# Side-chain changes in a minibinder against a DUF2493 protein

The starting design is a 71-residue minibinder that meets its target, a DUF2493 domain-containing protein from Pseudomonadota, through two helices and the loop between them. The structures and binding changes described here are all computer predictions, not laboratory measurements.

Target: MRVLVYGGRDFTRTTTAYRALDALHKKIGIDVVIEGDARGADRIAGFWARKNQIENRKFPIKQIEWNLYGAAAGPIRNQKMLDEGKPEYAVEFPGGRGTADMATRLEKAGIEIYRPLGDA

Starting design: SRRAERRAARRLARQLGVEDEVEIEFFVDELTDDSPGDDWDDPPPDSPAGRAKRERFRADVIRHFREHFGQ

Here is the predicted structure of the unmutated complex.
Amino acid sequence: MRVLVYGGRDFTRTTTAYRALDALHKKIGIDVVIEGDARGADRIAGFWARKNQIENRKFPIKQIEWNLYGAAAGPIRNQKMLDEGKPEYAVEFPGGRGTADMATRLEKAGIEIYRPLGDA
Amino acid sequence: SRRAERRAARRLARQLGVEDEVEIEFFVDELTDDSPGDDWDDPPPDSPAGRAKRERFRADVIRHFREHFGQ
């Protein structure tokens, strides 16, 4: 299953996140981890995938994109993860407005979101 | 410099007892990440509040690794 993992840039609860991803992997089988390559939740998910030899699809915001789009760079990247990553399921870790934006897009796309640590 | 910062972070990872190269790379990336893209309501990264927030994040990363790998 292709799983999009997202959450806050200040999220540091790495061991807790690993446990949640381990449990989910045992239950549904994760074949691809999709994430935005930001610090925090995204990087935790990417390194979890690497440690488990699972394919990791990264969607970073490059410097030129920040320069061109400013605050809109985040939402554009979030939509790109949907359009190009084609997630089948999602995992949300606690975060801020960028995390809420991703959740809104996933809900509109009809993709189920698992929140192992709650909404915040 | 950024290269010097990454070398220092790598040394710190090893001092904390991290031996796995994947975990060292994660630690270094987290400690030295100065990329733009904070949530859009975060304080500016070069402001006193922004620097304080970044320092707290770095401290949290170090604490997590110390608890998991070192002490």
């Amino acid at each position: 299953m292709r799983v999009l993992v997202y959450g806050g840039r200040d999220f540091t609860r790495t061991t807790t996140a690993y446990r949640a991803l381990d449990a989910l992997h045992k239950k549904i089988g994760i074949d691809v981890v999709i994430e935005g390559d930001a610090r925090g939740a995204d990087r935790i998910a990417g390194f979890w995938a690497r440690k488990n030899q699972i394919e990791n699809r990264k969607f970073p915001i490059k410097q030129i994109e920040w320069n061109l789009y400013g605050a809109a760079a985040g939402p554009i990247r979030n939509q790109k993860m949907l359009d190009e990553g084609k997630p089948e399921y999602a995992v949300e870790f606690p975060g801020g407005r960028g995390t809420a934006d991703m959740a809104t897009r996933l809900e509109k796309a009809g993709i189920e979101i698992y929140r192992p640590l709650g909404d915040a | 410099s950024r290269r010097a910062e990454r070398r220092a972070a790598r040394r710190l990872a090893r001092q904390l007892g991290v031996e796995d190269e994947v975990e060292i790379e994660f630690f270094v990336d987290e400690l030295t990440d100065d990329s733009p893209g904070d949530d859009w309501d975060d304080p500016p990264p070069d402001s006193p509040a922004g620097r304080a927030k970044r320092e707290r994040f770095r401290a949290d990363v170090i604490r997590h690794f110390r608890e998991h790998f070192g002490q």

The binder's helix 2 lies along the target helix bearing R43, F47, R50 and K51, pairing acidic side chains with basic ones. The loop reaches target R9, W66 and R97, and helix 3 rests on the target's D10–T15 stretch. Each step alters the baseline, the best design so far.

## 1. D38F

Binder D38, in the loop, only grazes target R9. With D38F, the binder is predicted to bind more tightly, and the change is kept. The new ring packs on target W66, probably providing nonpolar contact that aspartate cannot.

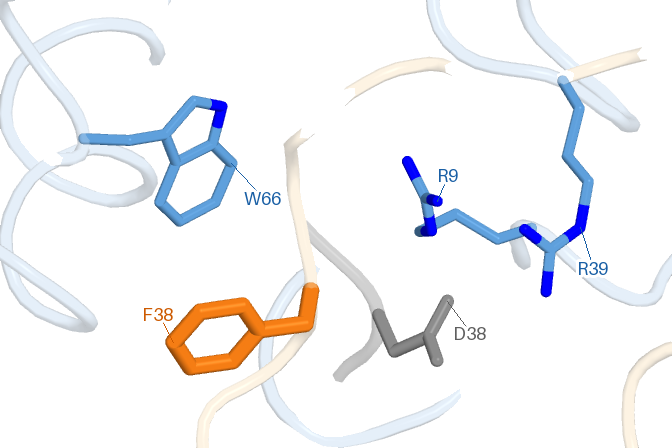
D38F near target R9, R39 and W66, with the old side chain gray, the new one orange and target residues blue. In every panel, a dashed line is a polar contact in that particular model; a bond that most other predictions lack is treated as absent in the text.

## 2. F69Y

Binder F69, on helix 3, packs against target T14 and T15. F69Y is computed to be unfavorable for binding and is dropped. Tyrosine makes no lasting target contact, suggesting that its hydroxyl is poorly accommodated.

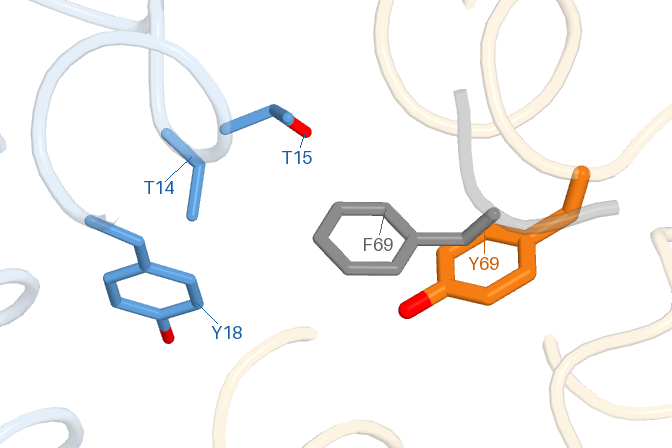
F69Y beside target T14, T15 and Y18.

## 3. F26L and H68N

On helix 2, binder F26 touches target T14, R43, I44 and F47; on helix 3, H68 touches target T15. The double substitution enhances predicted affinity and enters the baseline. Leucine retains target R43 and F47, asparagine retains T15, and binder D29 now reaches target F47. Smaller side chains may let the helices settle better, but neither change can be credited alone.

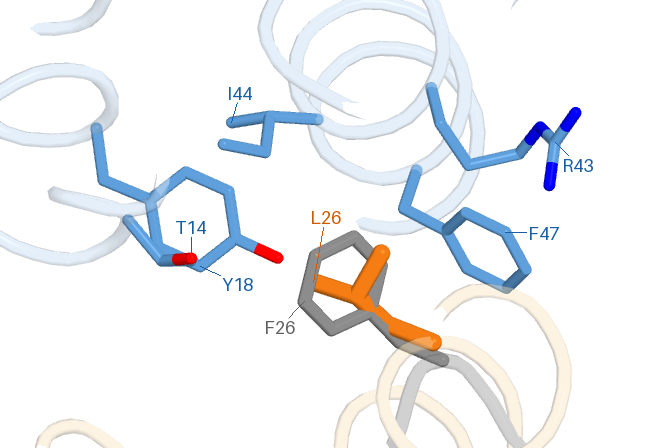
F26L among target T14, Y18, R43, I44 and F47.

## 4. E23D, F57W and H64F

Binder E23 hydrogen-bonds to target Y18 and pairs with K51. On helix 3, F57 packs on target D10, T12 and R39, and H64 hydrogen-bonds to the target backbone at T14 and T15. These changes render the binder far less potent in the prediction and are discarded. No reliable binding mode emerges. Aspartate's shorter reach, tryptophan's bulk and phenylalanine's inability to form side-chain hydrogen bonds are all plausible causes.

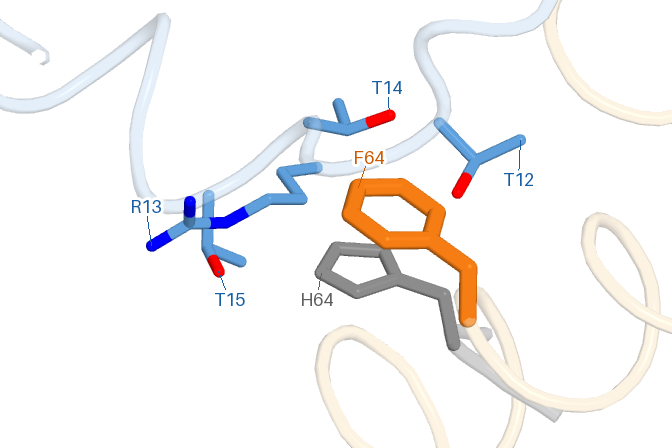
H64F, with the variant laid onto the earlier design's pose, near target T12, R13, T14 and T15.

## 5. F69S

Binder F69 still rests on target T14 and T15. With F69S, the modelled binder appears to bind less tightly, so phenylalanine stays. Serine makes no stable contact, and binder H64 loses its hydrogen bonds to the target backbone. Together with F69Y, this suggests that a nonpolar ring steadies this end of helix 3.

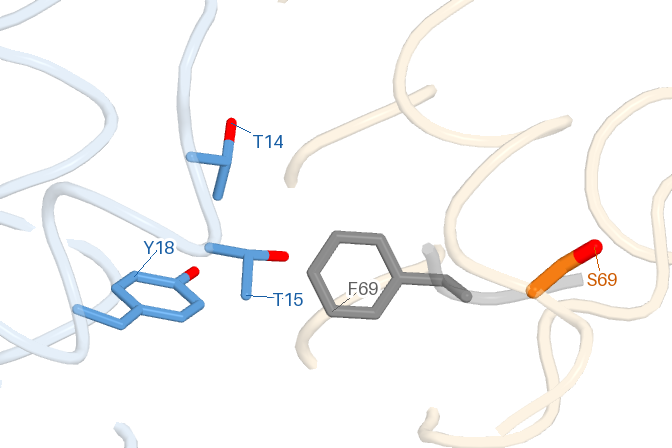
F69S beside target T14, T15 and Y18.

## 6. V22I

Binder V22, on helix 2, packs against target F47 and K51. V22I is predicted to be roughly neutral for binding and is not adopted. Isoleucine touches only K51, so its extra carbon seems to find no useful space to fill.

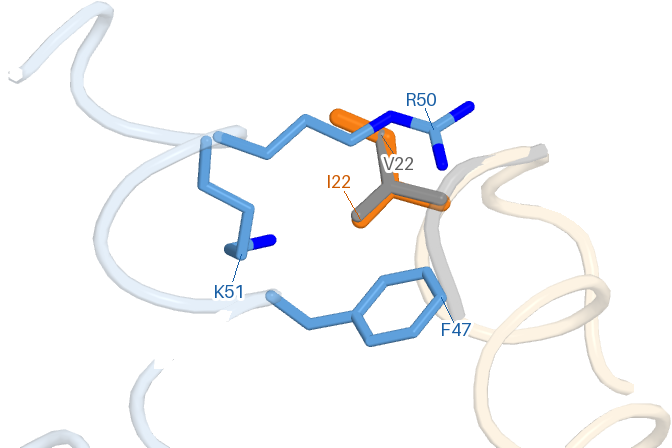
V22I near target F47, R50 and K51.

## 7. V22A and S35D

Binder V22 contacts target F47 and K51, while loop residue S35 brushes target R9 and R43. The pair sharply reduces computed affinity and is rejected. Aspartate gains a salt bridge to target R9 and a hydrogen bond to the R39 backbone, but alanine loses F47, and binder D33 leaves target R39. The F47 contact alone is an unlikely explanation, since V22I loses it without penalty.

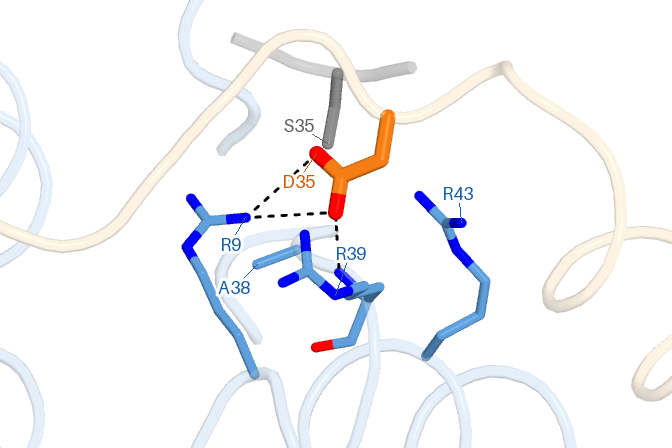
S35D near target R9, A38, R39 and R43.

## 8. F38Y

Binder F38 packs on target W66. F38Y leaves predicted potency about the same, and the baseline stands. Tyrosine only skims target R9 and W66; the weakened packing has no evident cost, which the contacts do not explain.

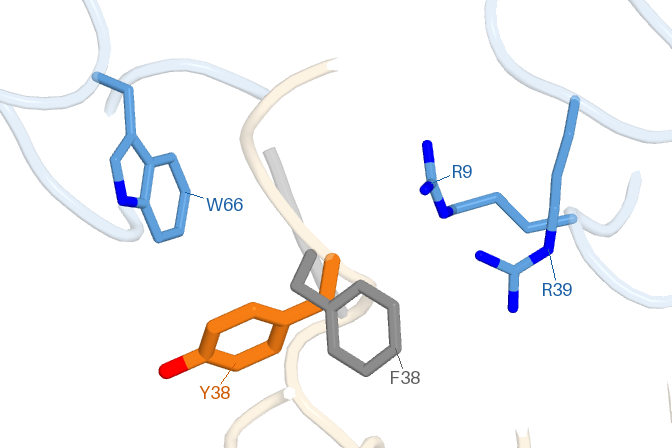
F38Y near target R9, R39 and W66.

## 9. D29Y

Binder D29, on helix 2, lies against target R43 and F47. With D29Y, the binder is expected to bind less tightly, and the change is set aside. Tyrosine hydrogen-bonds to target R43 and packs on R39, while binder E30 loses its packing on both and D33 on R39. In this setting, the ring may be displacing its neighbors.

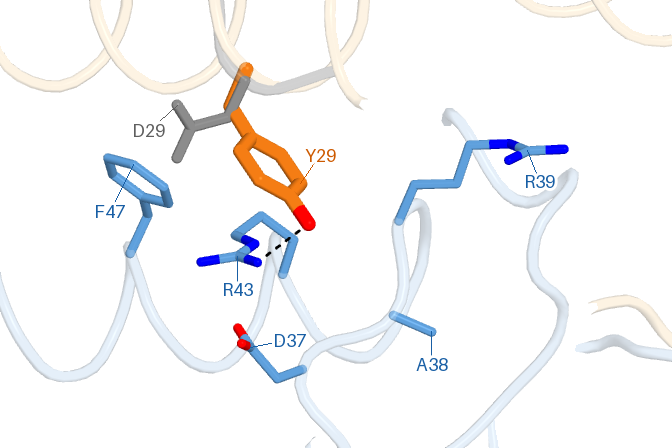
D29Y among target D37, A38, R39, R43 and F47.

## 10. E25Y and P36Y

Binder E25, on helix 2, packs on target F47 and forms a salt bridge with R50; loop residue P36 sits against target Q63 and W66. The combination is strongly unfavorable for predicted binding and is dropped. Y25 keeps F47 but loses the salt bridge, Y36 moves to target R39, and binder G37 loses its backbone hydrogen bond to target R9. Either the lost charge or the rearranged loop could be responsible.

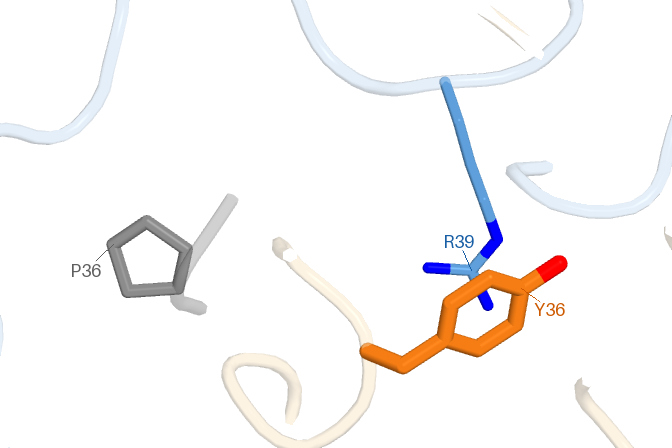
P36Y beside target R39, with the old binder laid onto the new pose.

## 11. E25L and K53P

Binder E25 contacts target F47 and R50, and K53, on helix 3, forms a salt bridge with target D10. The substitutions greatly reduce modelled affinity and are not retained. The binder cannot be placed with confidence. Both charges are gone, and proline, lacking a backbone amide hydrogen, may also disrupt helix 3.

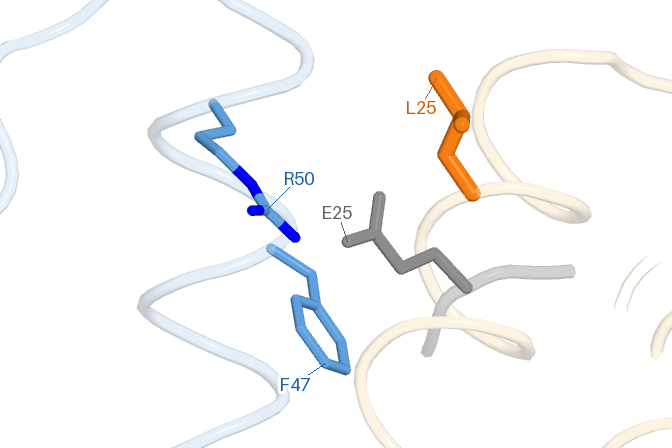
E25L near target F47 and R50.

## 12. E30Q

Binder E30, on helix 2, packs on target R39 and R43 and hydrogen-bonds to the backbone of G40. E30Q renders the binder more potent in the model and is carried forward. Glutamine keeps the G40 bond and the R43 packing, while binder F57 gains target R9 and G40. A neutral amide, able to donate and accept hydrogen bonds, may be easier to bury here than a carboxylate, despite the nearby arginines.

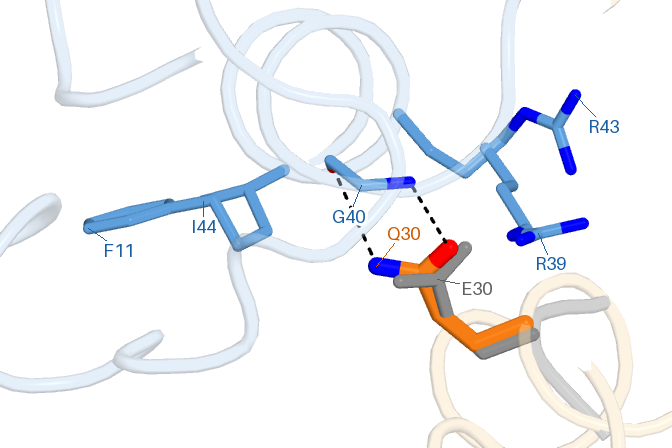
E30Q among target F11, R39, G40, R43 and I44.

## 13. P36T, K53H and F65Y

Binder P36 packs on target I61, Q63 and W66, K53 pairs with target D10, and F65, on helix 3, is marginally in contact with target T14. With these changes, the binder is predicted to bind much less tightly, and none is kept. T36 retains only Q63, with a hydrogen bond; H53 hydrogen-bonds to D10; Y65 remains peripheral. Binder D29 and Q30 also lose target R43. Reduced packing may be the cause, though no single change is isolated.

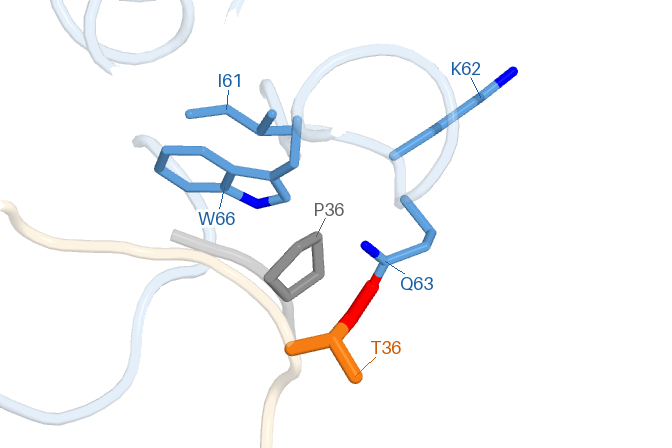
P36T near target I61, K62, Q63 and W66.

## 14. W40R and F57Q

Binder W40, in the loop, packs on target P75, R97 and D101, while F57 contacts target R9, D10, T12, R39 and G40. The pair is computed to be unfavorable for binding, leaving the baseline unchanged. R40 sits near the like charge of target R97, and Q57 keeps only D10. Repulsion and the loss of a well-surrounded ring could both contribute.

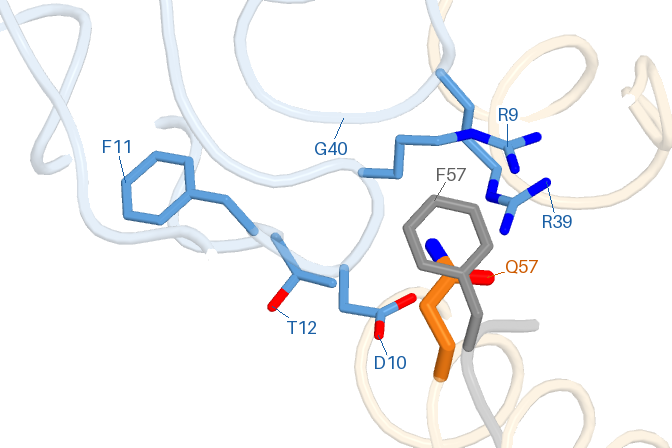
F57Q among target R9, D10, F11, T12, R39 and G40.

## 15. W40F and D60A

Binder W40 rests on target P75, R97 and D101, and D60, on helix 3, lightly touches target T12. The substitutions are about neutral with respect to predicted affinity and are not taken up. F40 packs on target A71 and R97, and A60 stays at the fringe. Neither the indole nor this carboxylate seems essential.

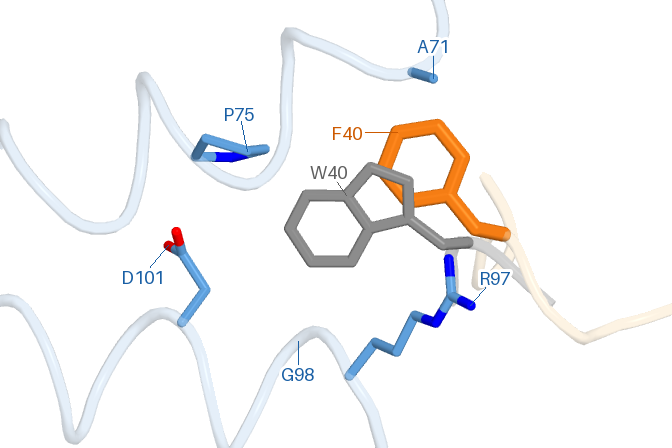
W40F near target A71, P75, R97, G98 and D101.

## 16. L26E, D39S and F57Y

Binder L26 packs on target R43, I44 and F47. Loop residue D39 hydrogen-bonds to the target backbone at R97 and G98, and F57 lies between target T12 and R39. The changes render the binder far less potent by prediction and are discarded. No dependable pose is found. Placing a charge against I44 and F47 is a plausible cause, but the shorter serine and the added tyrosine hydroxyl cannot be excluded.

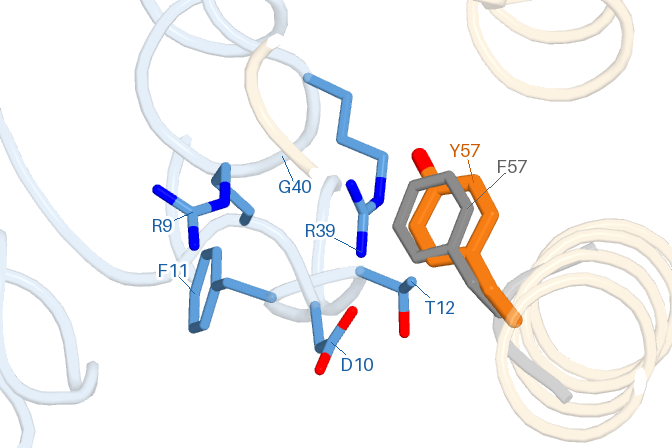
F57Y among target R9, D10, F11, T12, R39 and G40.

## 17. D29E, P36V and V61I

Binder D29 contacts target R43 and F47, P36 contacts target I61, Q63 and W66, and V61, on helix 3, contacts target T12. With all three changed, the modelled binder appears to bind about as tightly, so the baseline holds. Each replacement keeps the same partners, probably because its chemistry is similar. Position 36 therefore does not seem to require proline.

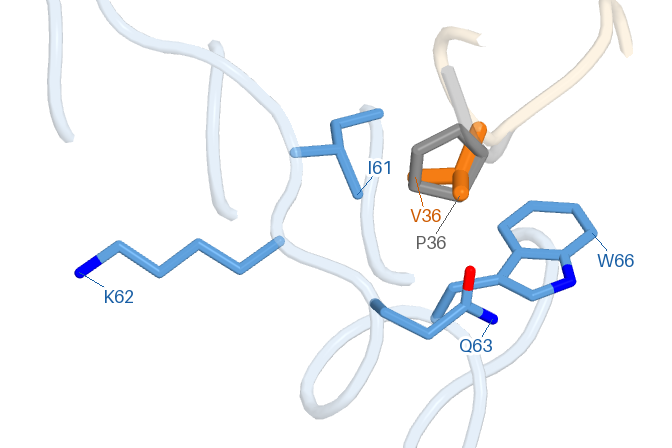
P36V near target I61, K62, Q63 and W66.

## 18. D29Y and V61L

Binder D29 packs on target R43 and F47, with a backbone hydrogen bond to R43, and V61 touches target T12. The pair is predicted to be roughly neutral for binding and is not kept. Y29 preserves those contacts and hydrogen-bonds to target D37, while L61 stays on T12. The penalty seen in step 9 is absent, perhaps because binder position 30 is now glutamine, although V61L could also compensate.

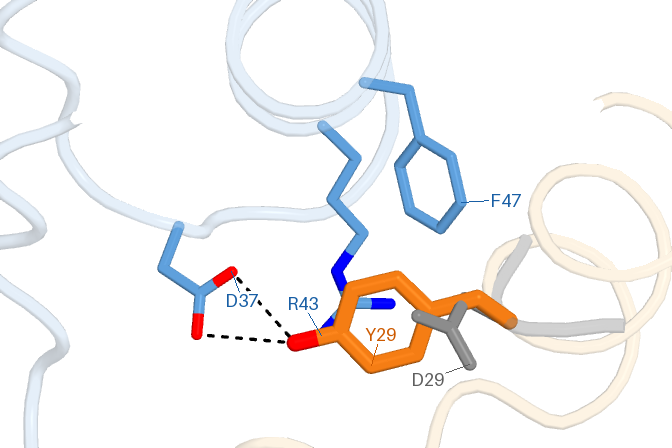
D29Y near target D37, R43 and F47.

## 19. W40K, K53E and N68D

Binder W40 packs on target P75, R97 and D101, K53 pairs with target D10, and N68 touches target T15. The triple substitution enhances predicted affinity and becomes the baseline. K40 moves to target W66, N67 and G70, while binder F38 takes over contact with target D101 and forms a backbone-to-backbone hydrogen bond with G74. D68 hydrogen-bonds to the side chain and backbone of target T15, and E53 merely grazes target R39. The repacked loop and the new T15 bonds may outweigh the lost D10 salt bridge, but their shares are unknown.

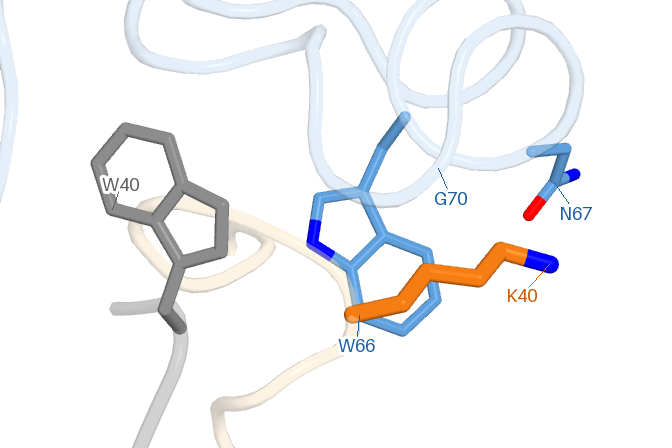
W40K near target W66, N67 and G70, with the old binder laid onto the new pose.

## The final design and the target's preferences

The best design overall comes from step 19 and carries F26L, E30Q, D38F, W40K, K53E and H68D relative to the start. Its interface is modelled with confidence, and its predicted binding is far better than that of the starting design.

Final design: SRRAERRAARRLARQLGVEDEVEIELFVDQLTDDSPGFDKDDPPPDSPAGRAERERFRADVIRHFREDFGQ

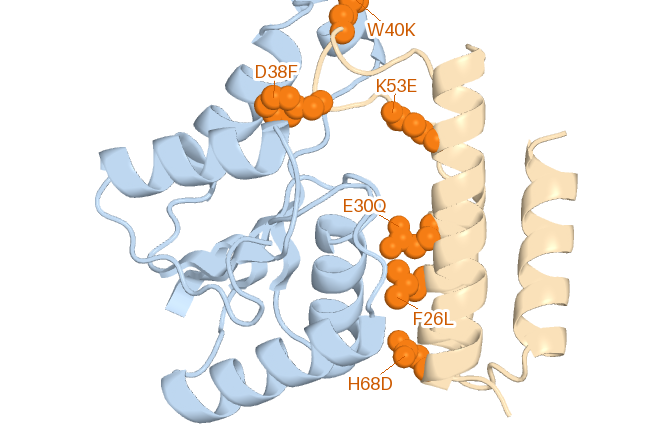
The final complex, with the target pale blue, the binder pale orange and side chains that differ from the start as orange spheres.

On binder helix 2, the predictions favor a nonpolar residue such as L26 against target I44 and F47, and neutral Q30 at the target's G40 backbone. Binder E23 and E25 face target K51 and R50, and every variant altering them fares much worse, though always with other changes present.

In the binder loop, the predictions favor an aromatic ring at 38, where phenylalanine finally packs on target G74, P75, G98 and D101. Position 36 accepts proline or valine against target I61 and W66. Position 40 is more permissive, with lysine accommodated when it lies toward target W66 and N67.

On binder helix 3, the favored arrangement places F57 between target T12 and R39, the hydrogen-bonding H64 and D68 along target T12–T15, and F69 on target T14 and T15. The case for F69 rests on single changes, whereas that for the others rests on combinations.

The predictions argue against tyrosine or serine at binder position 69 and, less certainly, against replacing F57, putting a charge at 26 or introducing proline into helix 3. Overall, they favor close packing and hydrogen bonds to the target backbone, and a new salt bridge to this arginine-rich surface is no guarantee of improvement.